The target is the LppX_LprAFG lipoprotein from Micromonosporaceae.

Target sequence: MSLWKKTTVVAVSALTALAVSACGSKPGSSEEPKQPSVLELLASDLKGSLQKTIDATDKSDSVTVAMEGTAAGQKLSMQGVMDLGDPVKAEMKTTGPDGTPVTVRMIGTAVYIEVPEAERANTDGKRWMKLDLAAAGAPAGMDFSKQFEDVDPAKQVKTLLATDGVKVVGEETVNGARTVHYTVTAPVATYLGQVDAKTRPQIEEQLAKQGVKEVTVDLWVDEEYRPRRTHMVMGTMSDMTIDYTDYGKPVNIDTPPPAETADLAEMLKGLGDLTAGN

Starting minibinder: KLLKILKFLMKIIYILMKVAIANNPRIQIIIEIYFDDDDDDDNDDRVKFFKFLYKIYKKLKKKYDKAAKKEKK

Structure prediction before any mutation:
Amino acid sequence: MSLWKKTTVVAVSALTALAVSACGSKPGSSEEPKQPSVLELLASDLKGSLQKTIDATDKSDSVTVAMEGTAAGQKLSMQGVMDLGDPVKAEMKTTGPDGTPVTVRMIGTAVYIEVPEAERANTDGKRWMKLDLAAAGAPAGMDFSKQFEDVDPAKQVKTLLATDGVKVVGEETVNGARTVHYTVTAPVATYLGQVDAKTRPQIEEQLAKQGVKEVTVDLWVDEEYRPRRTHMVMGTMSDMTIDYTDYGKPVNIDTPPPAETADLAEMLKGLGDLTAGN
Amino acid sequence: KLLKILKFLMKIIYILMKVAIANNPRIQIIIEIYFDDDDDDDNDDRVKFFKFLYKIYKKLKKKYDKAAKKEKK
């Protein structure tokens, strides 16, 4: 029995000391959670978290976009993908005025519209119609990269960060992602941008007559500091939601082959002076 | 025919205007409340783009209406 006492007691003591020391060190470290979760930071450090969101989103190569709502008296529904590289490219699917499915590609200074098969007699059987802004007589320096700025998730966050009065609403699940929801209500004048000082008071007066004085913007940011949804409401005039998914999923937005592409600017010129000023 | 081509081109320009509206909240505001074709004070390239398309659309519409009136005679 003394052999068991010498060996077994020491083993039990060593086992106890080993377990307590190992667990005590690890549990002691675990009992001092100094590092808040991303969700906690998103909710408690608004400015820091939105800046990290800009930084993380600027590093994304691509994103899937879905837009839904009403604007300018129209029901709008578009979905597609953006290549956020240099140059920025987009492919969006929507409908024409007759409800026919339409694909639009925007690349550099050109936009391409996939011609519905039923309409290809108008383009000598060509699948695509191209509008090049330079060839069509658009003002110099105009390109489609600026048309994406308000859809760009990083731009959405930059606009919010620059706006006073942003508040945290709380946690919310968006398309299966845990997010923090931010909101701000600001004067519509904040969204008029570069409208000159002479016309701004007239527009604001007309907005007030229609009961539209404010815009409300909502932003949902996930645990990877990526925007998942934006929502903008401006009275009864605009109610638009943009969902962002599949960040970094490879996309392929090719310039349509010239042999399959009709030139809209040339067709407009063939009908007379349609692109000239006036 | 001329009417068919004009209607097709008007549809194409309409689609482009719809895309421009969806991509730019400031265009939505300006269209909904105030739109002055004679005002060249707009500094935003997205507003300029929409106005460019709208001018083309209006000219196509005018040609279409004129051509349609001639065919009735």

All structures and changes in binding described here are computed predictions, not laboratory measurements.

Step 1 puts Leu9Arg, Phe49Gly and Lys63Leu into the binder, which is then predicted to bind more weakly. Phe49 rests against the target's Leu133, Met142, Phe144 and Gln147, and glycine gives up nearly all of that packing. Arg9 gains a hydrogen bond to the target backbone at Met267, while Leu63 loses one at Leu271. Uncovering the largely nonpolar patch is a plausible cost, though no mutation is tested alone. The starting design remains the running best.

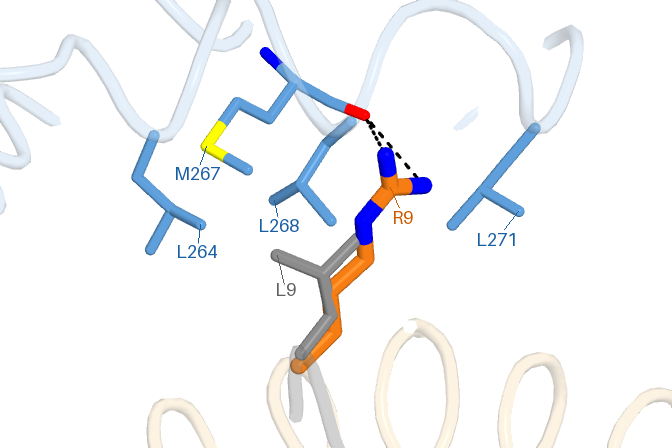
Leu9Arg, with the old side chain gray, the new one orange, and target residues Leu264, Met267, Leu268 and Leu271 blue. The close-ups each come from a single predicted structure, whose polar contacts are dashed; the description keeps to bonds found in a majority of the models.

In step 2, Asn43Asp and Phe49Tyr make computed binding go up. Tyr49 keeps the same target partners as phenylalanine, and Asp43, in a loop, makes no lasting contact, so the contacts leave the gain unexplained. Both mutations are carried forward.

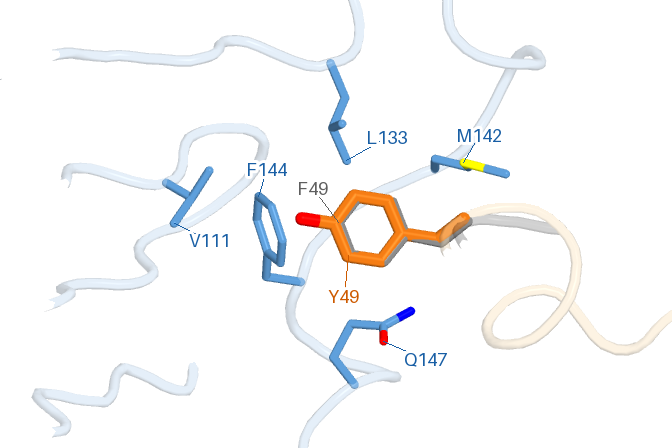
Phe49Tyr beside the target's Leu133, Met142, Phe144 and Gln147.

Step 3, Leu16Gln with Ile21Pro, scores below the running best. Leu16 lies against the target's Val111 and Ile113, whereas polar Gln16 meets Phe144 and hydrogen-bonds to Gln147. Pro21 loses the contact with target Ala72 and, lacking a backbone NH, may also disturb the first helix. Neither is kept.

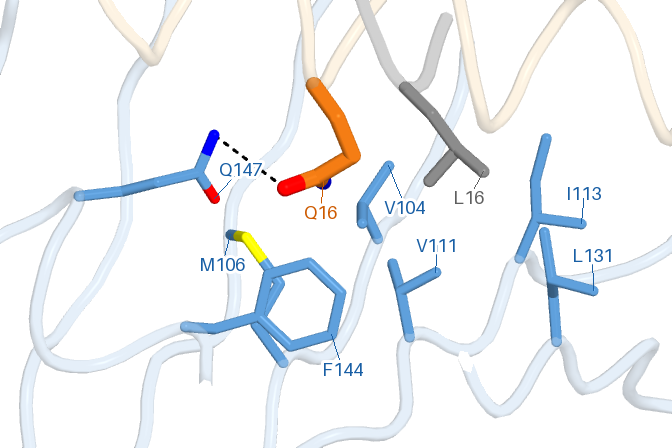
Leu16Gln among the target's Val111, Ile113, Phe144 and Gln147.

Step 4 combines Ile27Val, Ile33Val and Lys55Gln, and computed binding hardly changes. Val33 still reaches the target's Ile203, Gln206 and Leu207, suggesting that a smaller branched side chain suffices. Binder positions 27 and 55 have little or no contact before or after. The running best stands.

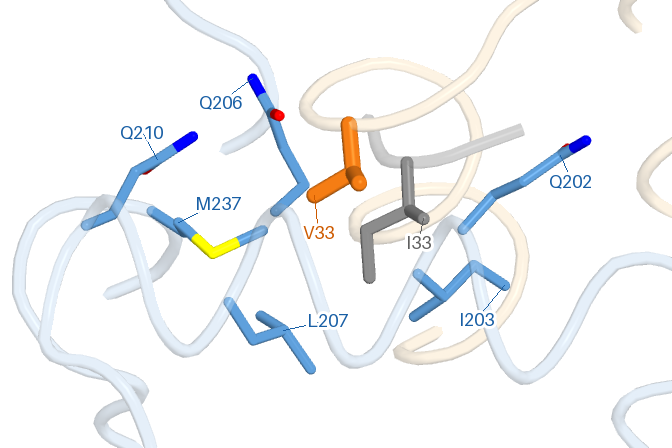
Ile33Val near the target's Ile203, Gln206, Leu207 and Met237.

With Leu9Phe, Ile33Val and Asp42Ser, step 5 scores about level with the running best. Leu9 only grazes the target's Leu264, Met267, Leu268 and Leu271, while the larger Phe9 presses against them. Ser42 hydrogen-bonds to target Asp196, but binder Asp45 loses its salt bridge to Lys146. Added contacts need not improve a prediction, and these mutations are dropped.

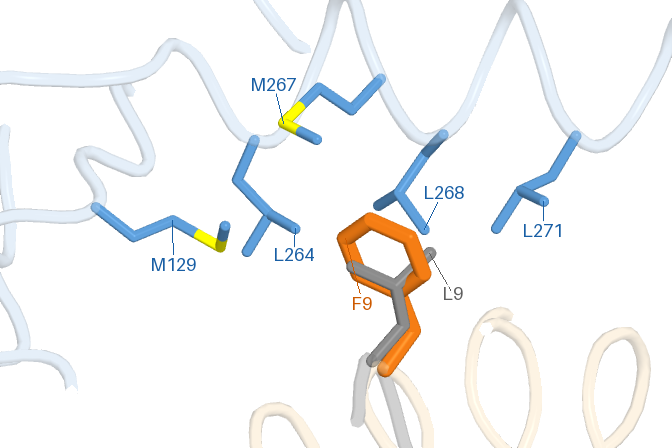
Leu9Phe with the target's Met129, Leu264, Met267, Leu268 and Leu271.

Step 6 brings Leu16Val, Lys18Gln and Phe52His, leaving the modelled interaction about as strong as before. Val16 keeps a nonpolar contact with target Val111, and His52 stays against Ala136 and Gly137. Gln18 gives up lysine's hydrogen bonds to the target's Thr94 and Thr95, so these may be dispensable, unless the other mutations compensate. None is retained.

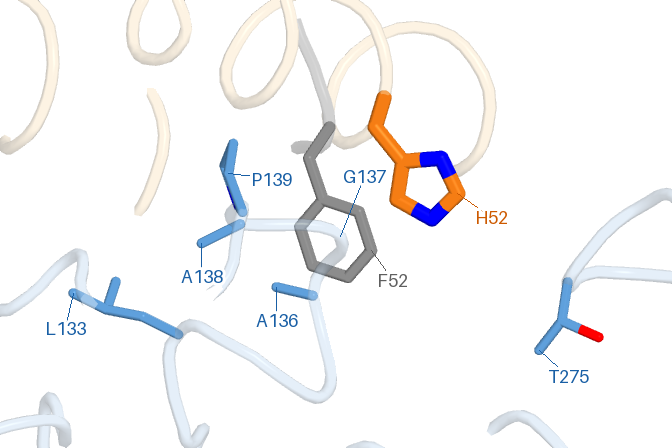
Phe52His beside the target's Ala136, Gly137, Ala138 and Thr275.

In step 7, Leu6Phe and Ile13Met have little effect on computed binding. Phe6 makes fuller contact with target Leu271 than leucine does, while Met13, like isoleucine, just brushes Leu264. The running best is unchanged.

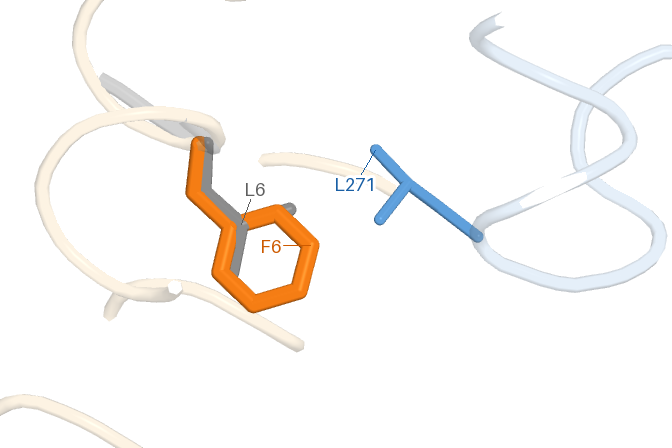
Leu6Phe next to the target's Leu271.

Step 8, Arg26Lys with Ile29Ala, is predicted to bind about as well as the running best. Arg26 forms a salt bridge with target Asp150 and a hydrogen bond with Thr159; Lys26 bonds to Gln194 instead. Ala29 loses isoleucine's packing against target Met234. The contacts do not show why these losses cost so little. The pair is set aside.

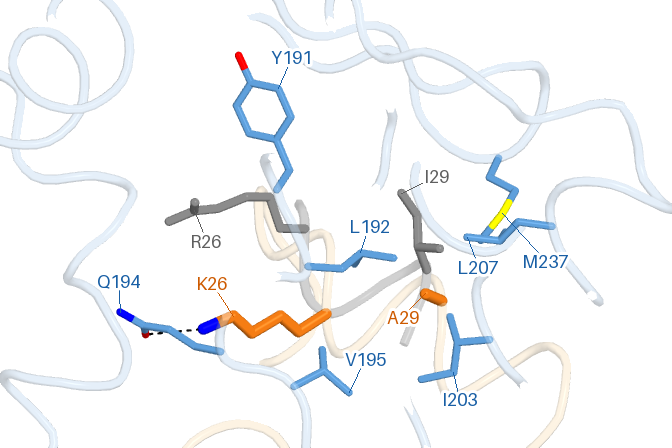
Arg26Lys and Ile29Ala near the target's Tyr191, Leu192, Gln194 and Met237, with the old binder overlaid on the new pose.

Step 9 introduces Ile21Leu, Asp42Phe and Phe52Lys, and the design is predicted to bind more tightly. Leu21 keeps the contact with target Ala72 and adds Ala71 and Leu76. Where Asp42 has no lasting partner, Phe42 lays its ring against the target's Thr199 and Ile203. Lys52 leaves the target's Ala136 to Ala138 stretch and hydrogen-bonds to the backbone of Thr275 and Gly277, a role suited to a long side chain ending in an amine. Both the nonpolar burial and the new bonds may help, but their shares cannot be separated. All three mutations join the running best.

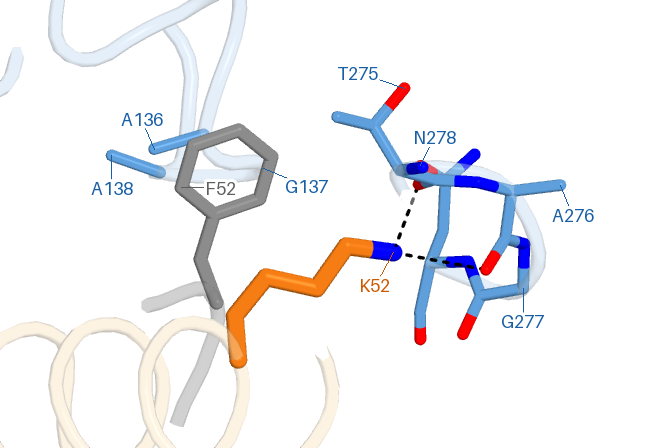
Phe52Lys with the target's Ala136 to Ala138 and Thr275 to Asn278.

In step 10, Ile30Val and Leu60Met make computed binding go down. The shorter Val30 loses isoleucine's hold on the target's Leu192 and Ile203. Met60 keeps target Leu268 but loses Leu274. Thinner hydrophobic packing at either site could be responsible, and both mutations are discarded.

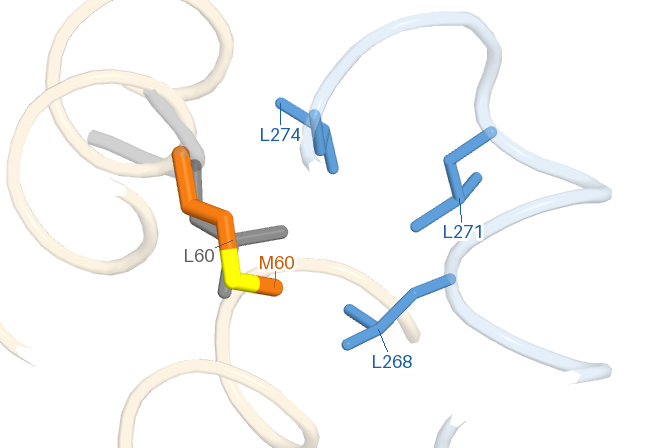
Leu60Met beside the target's Leu268, Leu271 and Leu274.

Step 11 pairs Phe8Glu with Leu16Ile, and the modelled interaction gets much weaker. Phe8 nestles among the target's Val115, Glu119, Asn122, Thr123 and Met129. Glu8 loses most of these contacts and brings a negative charge close to Glu119. Ile16 keeps target Val111 but trades Ile113 for Leu133, and the whole binder shifts. Lost packing and repulsion at position 8 are likely causes, though Ile16 may contribute. The running best stands.

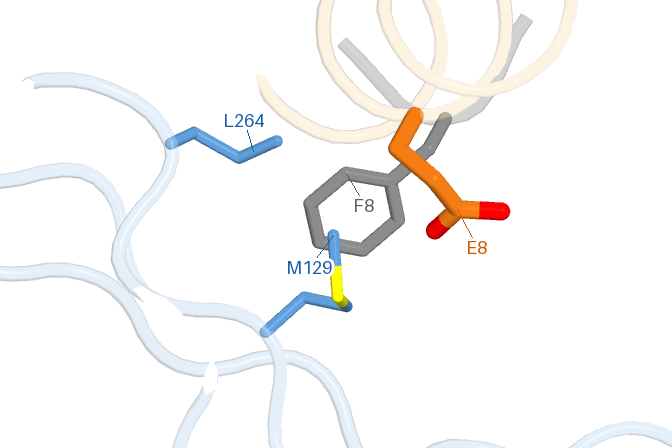
Phe8Glu near the target's Met129 and Leu264, with the old binder overlaid on the new pose.

Step 12, with Ile5Lys, Ala22Ile and Asn23Ile, scores roughly the same as the running best. Binder position 5 stays at the fringe of the interface. Ile22 extends alanine's contact with target Met78 to Met67 and Leu76, and Ile23 adds Met67, Gln147 and Val151 to asparagine's partner, Phe148. Binder Arg26 meanwhile loses its backbone hydrogen bond to target Asp150, which may offset the extra packing. Nothing is carried forward.

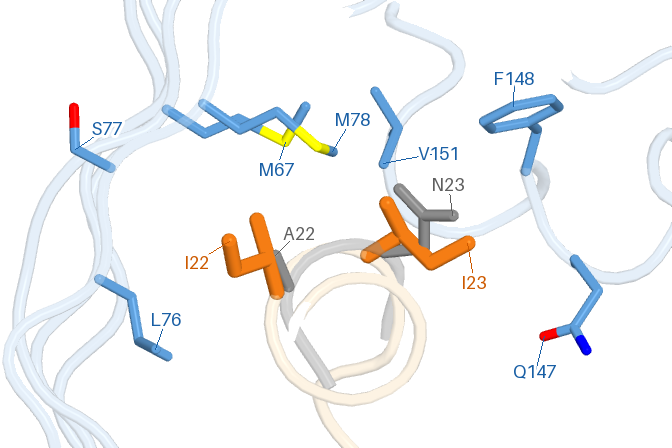
Asn23Ile and Ala22Ile among the target's Met67, Leu76, Met78, Phe148 and Val151.

Step 13 makes Phe8Tyr, Tyr14Phe and Leu53Ala, and the result is predicted to bind far worse. Tyr8 retains most of phenylalanine's partners but loses target Met129. Phe14 still lies against target Pro97 but has no hydroxyl to bond with Gln74, and Ala53 loses a glancing contact with Leu131. These modest changes do not clearly explain so large a drop. All three are rejected.

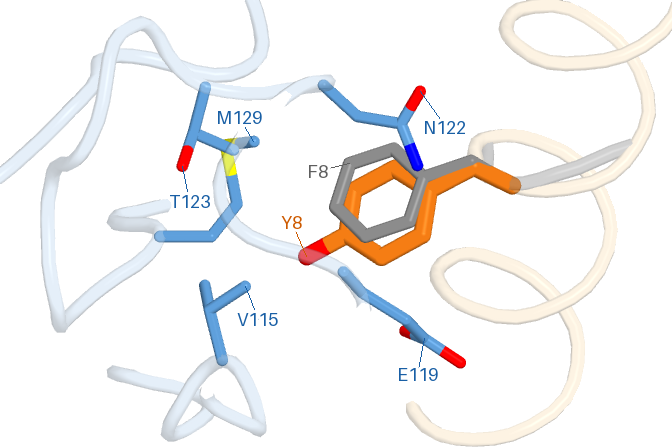
Phe8Tyr with the target's Val115, Glu119, Asn122, Thr123 and Met129.

With Lys11Val and Ile15Met in step 14, computed binding goes down sharply. Lys11 forms salt bridges with the target's Asp98 and Glu119, while uncharged valine keeps only the contact with Pro97. Met15 stays against target Gly96 and Val102 but exchanges Ile113 for Thr95. Losing the charge pairing probably matters, although the methionine may share the blame. Neither is kept.

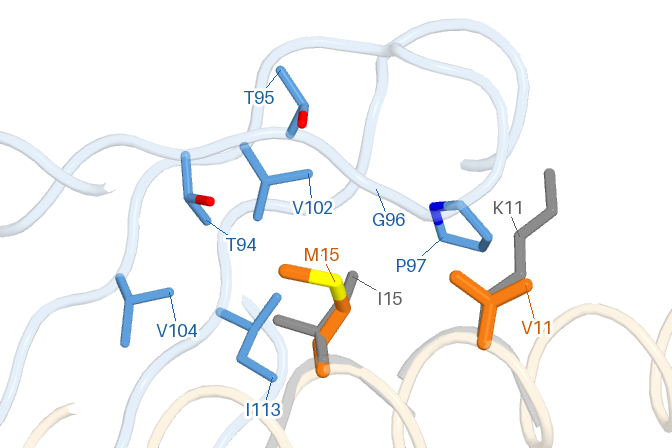
Ile15Met and Lys11Val near the target's Thr95, Gly96, Pro97, Val102 and Ile113.

Step 15, combining Phe8Tyr, Leu9Ile and Phe42Tyr, scores far below the running best. The binder moves, Tyr8 hydrogen-bonds to target Glu119, and binder Lys11 loses its salt bridges. Ile9 settles against the target's Leu264 and Leu268, but Tyr42 comes away from Thr199 and Ile203. Both designs containing Tyr8 fare badly, suggesting that the added hydroxyl suits this site poorly, though neither isolates it. The mutations are dropped.

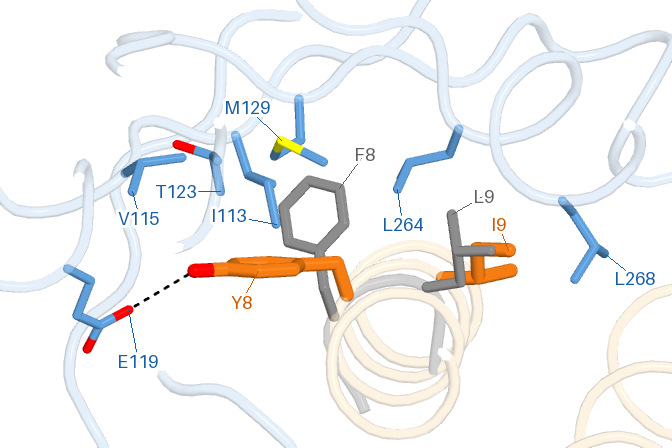
Phe8Tyr and Leu9Ile near the target's Glu119, Met129, Leu264 and Leu268, with the old binder overlaid on the new pose.

The best design overall comes from step 9. It carries Ile21Leu, Asp42Phe, Asn43Asp, Phe49Tyr and Phe52Lys, and is predicted to bind far better than the start. Its interface is modelled with confidence and includes a salt bridge from Asp43 to target Lys198.

Final minibinder: KLLKILKFLMKIIYILMKVALANNPRIQIIIEIYFDDDDDDFDDDRVKYFKKLYKIYKKLKKKYDKAAKKEKK

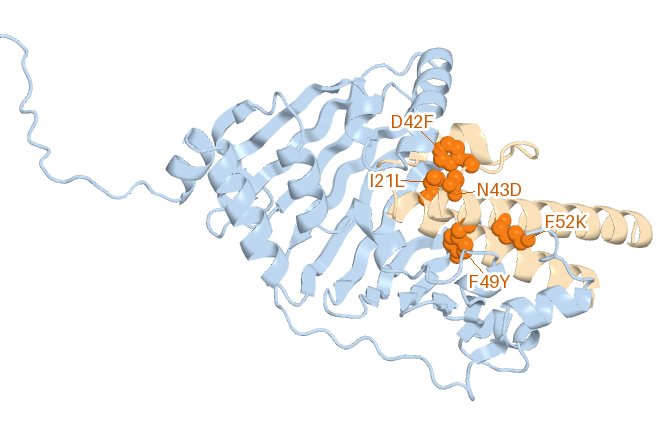
The final complex, with the target pale blue, the binder pale orange and side chains that differ from the start as orange spheres.

Against this target, the predictions favor broad nonpolar packing supported by well-placed charges. On the binder's first helix, that means phenylalanine at 8, lysine at 11 facing the target's Asp98 and Glu119, tyrosine at 14, and aliphatic side chains at 15, 16 and 21. Further along, they favor isoleucine at 30 and phenylalanine at 42 around target Ile203, an aromatic ring at 49 against Leu133 and Met142, lysine at 52 within reach of the target backbone, and leucine at 60. Because the mutations come in groups, each preference is an inference. The predictions argue against glutamate or tyrosine at 8, removing the charge at 11, glutamine at 16, proline at 21, and smaller side chains at 30 or 49. Extra nonpolar bulk at 6, 9, 22 or 23 adds contacts but, in the combinations tried, no predicted binding.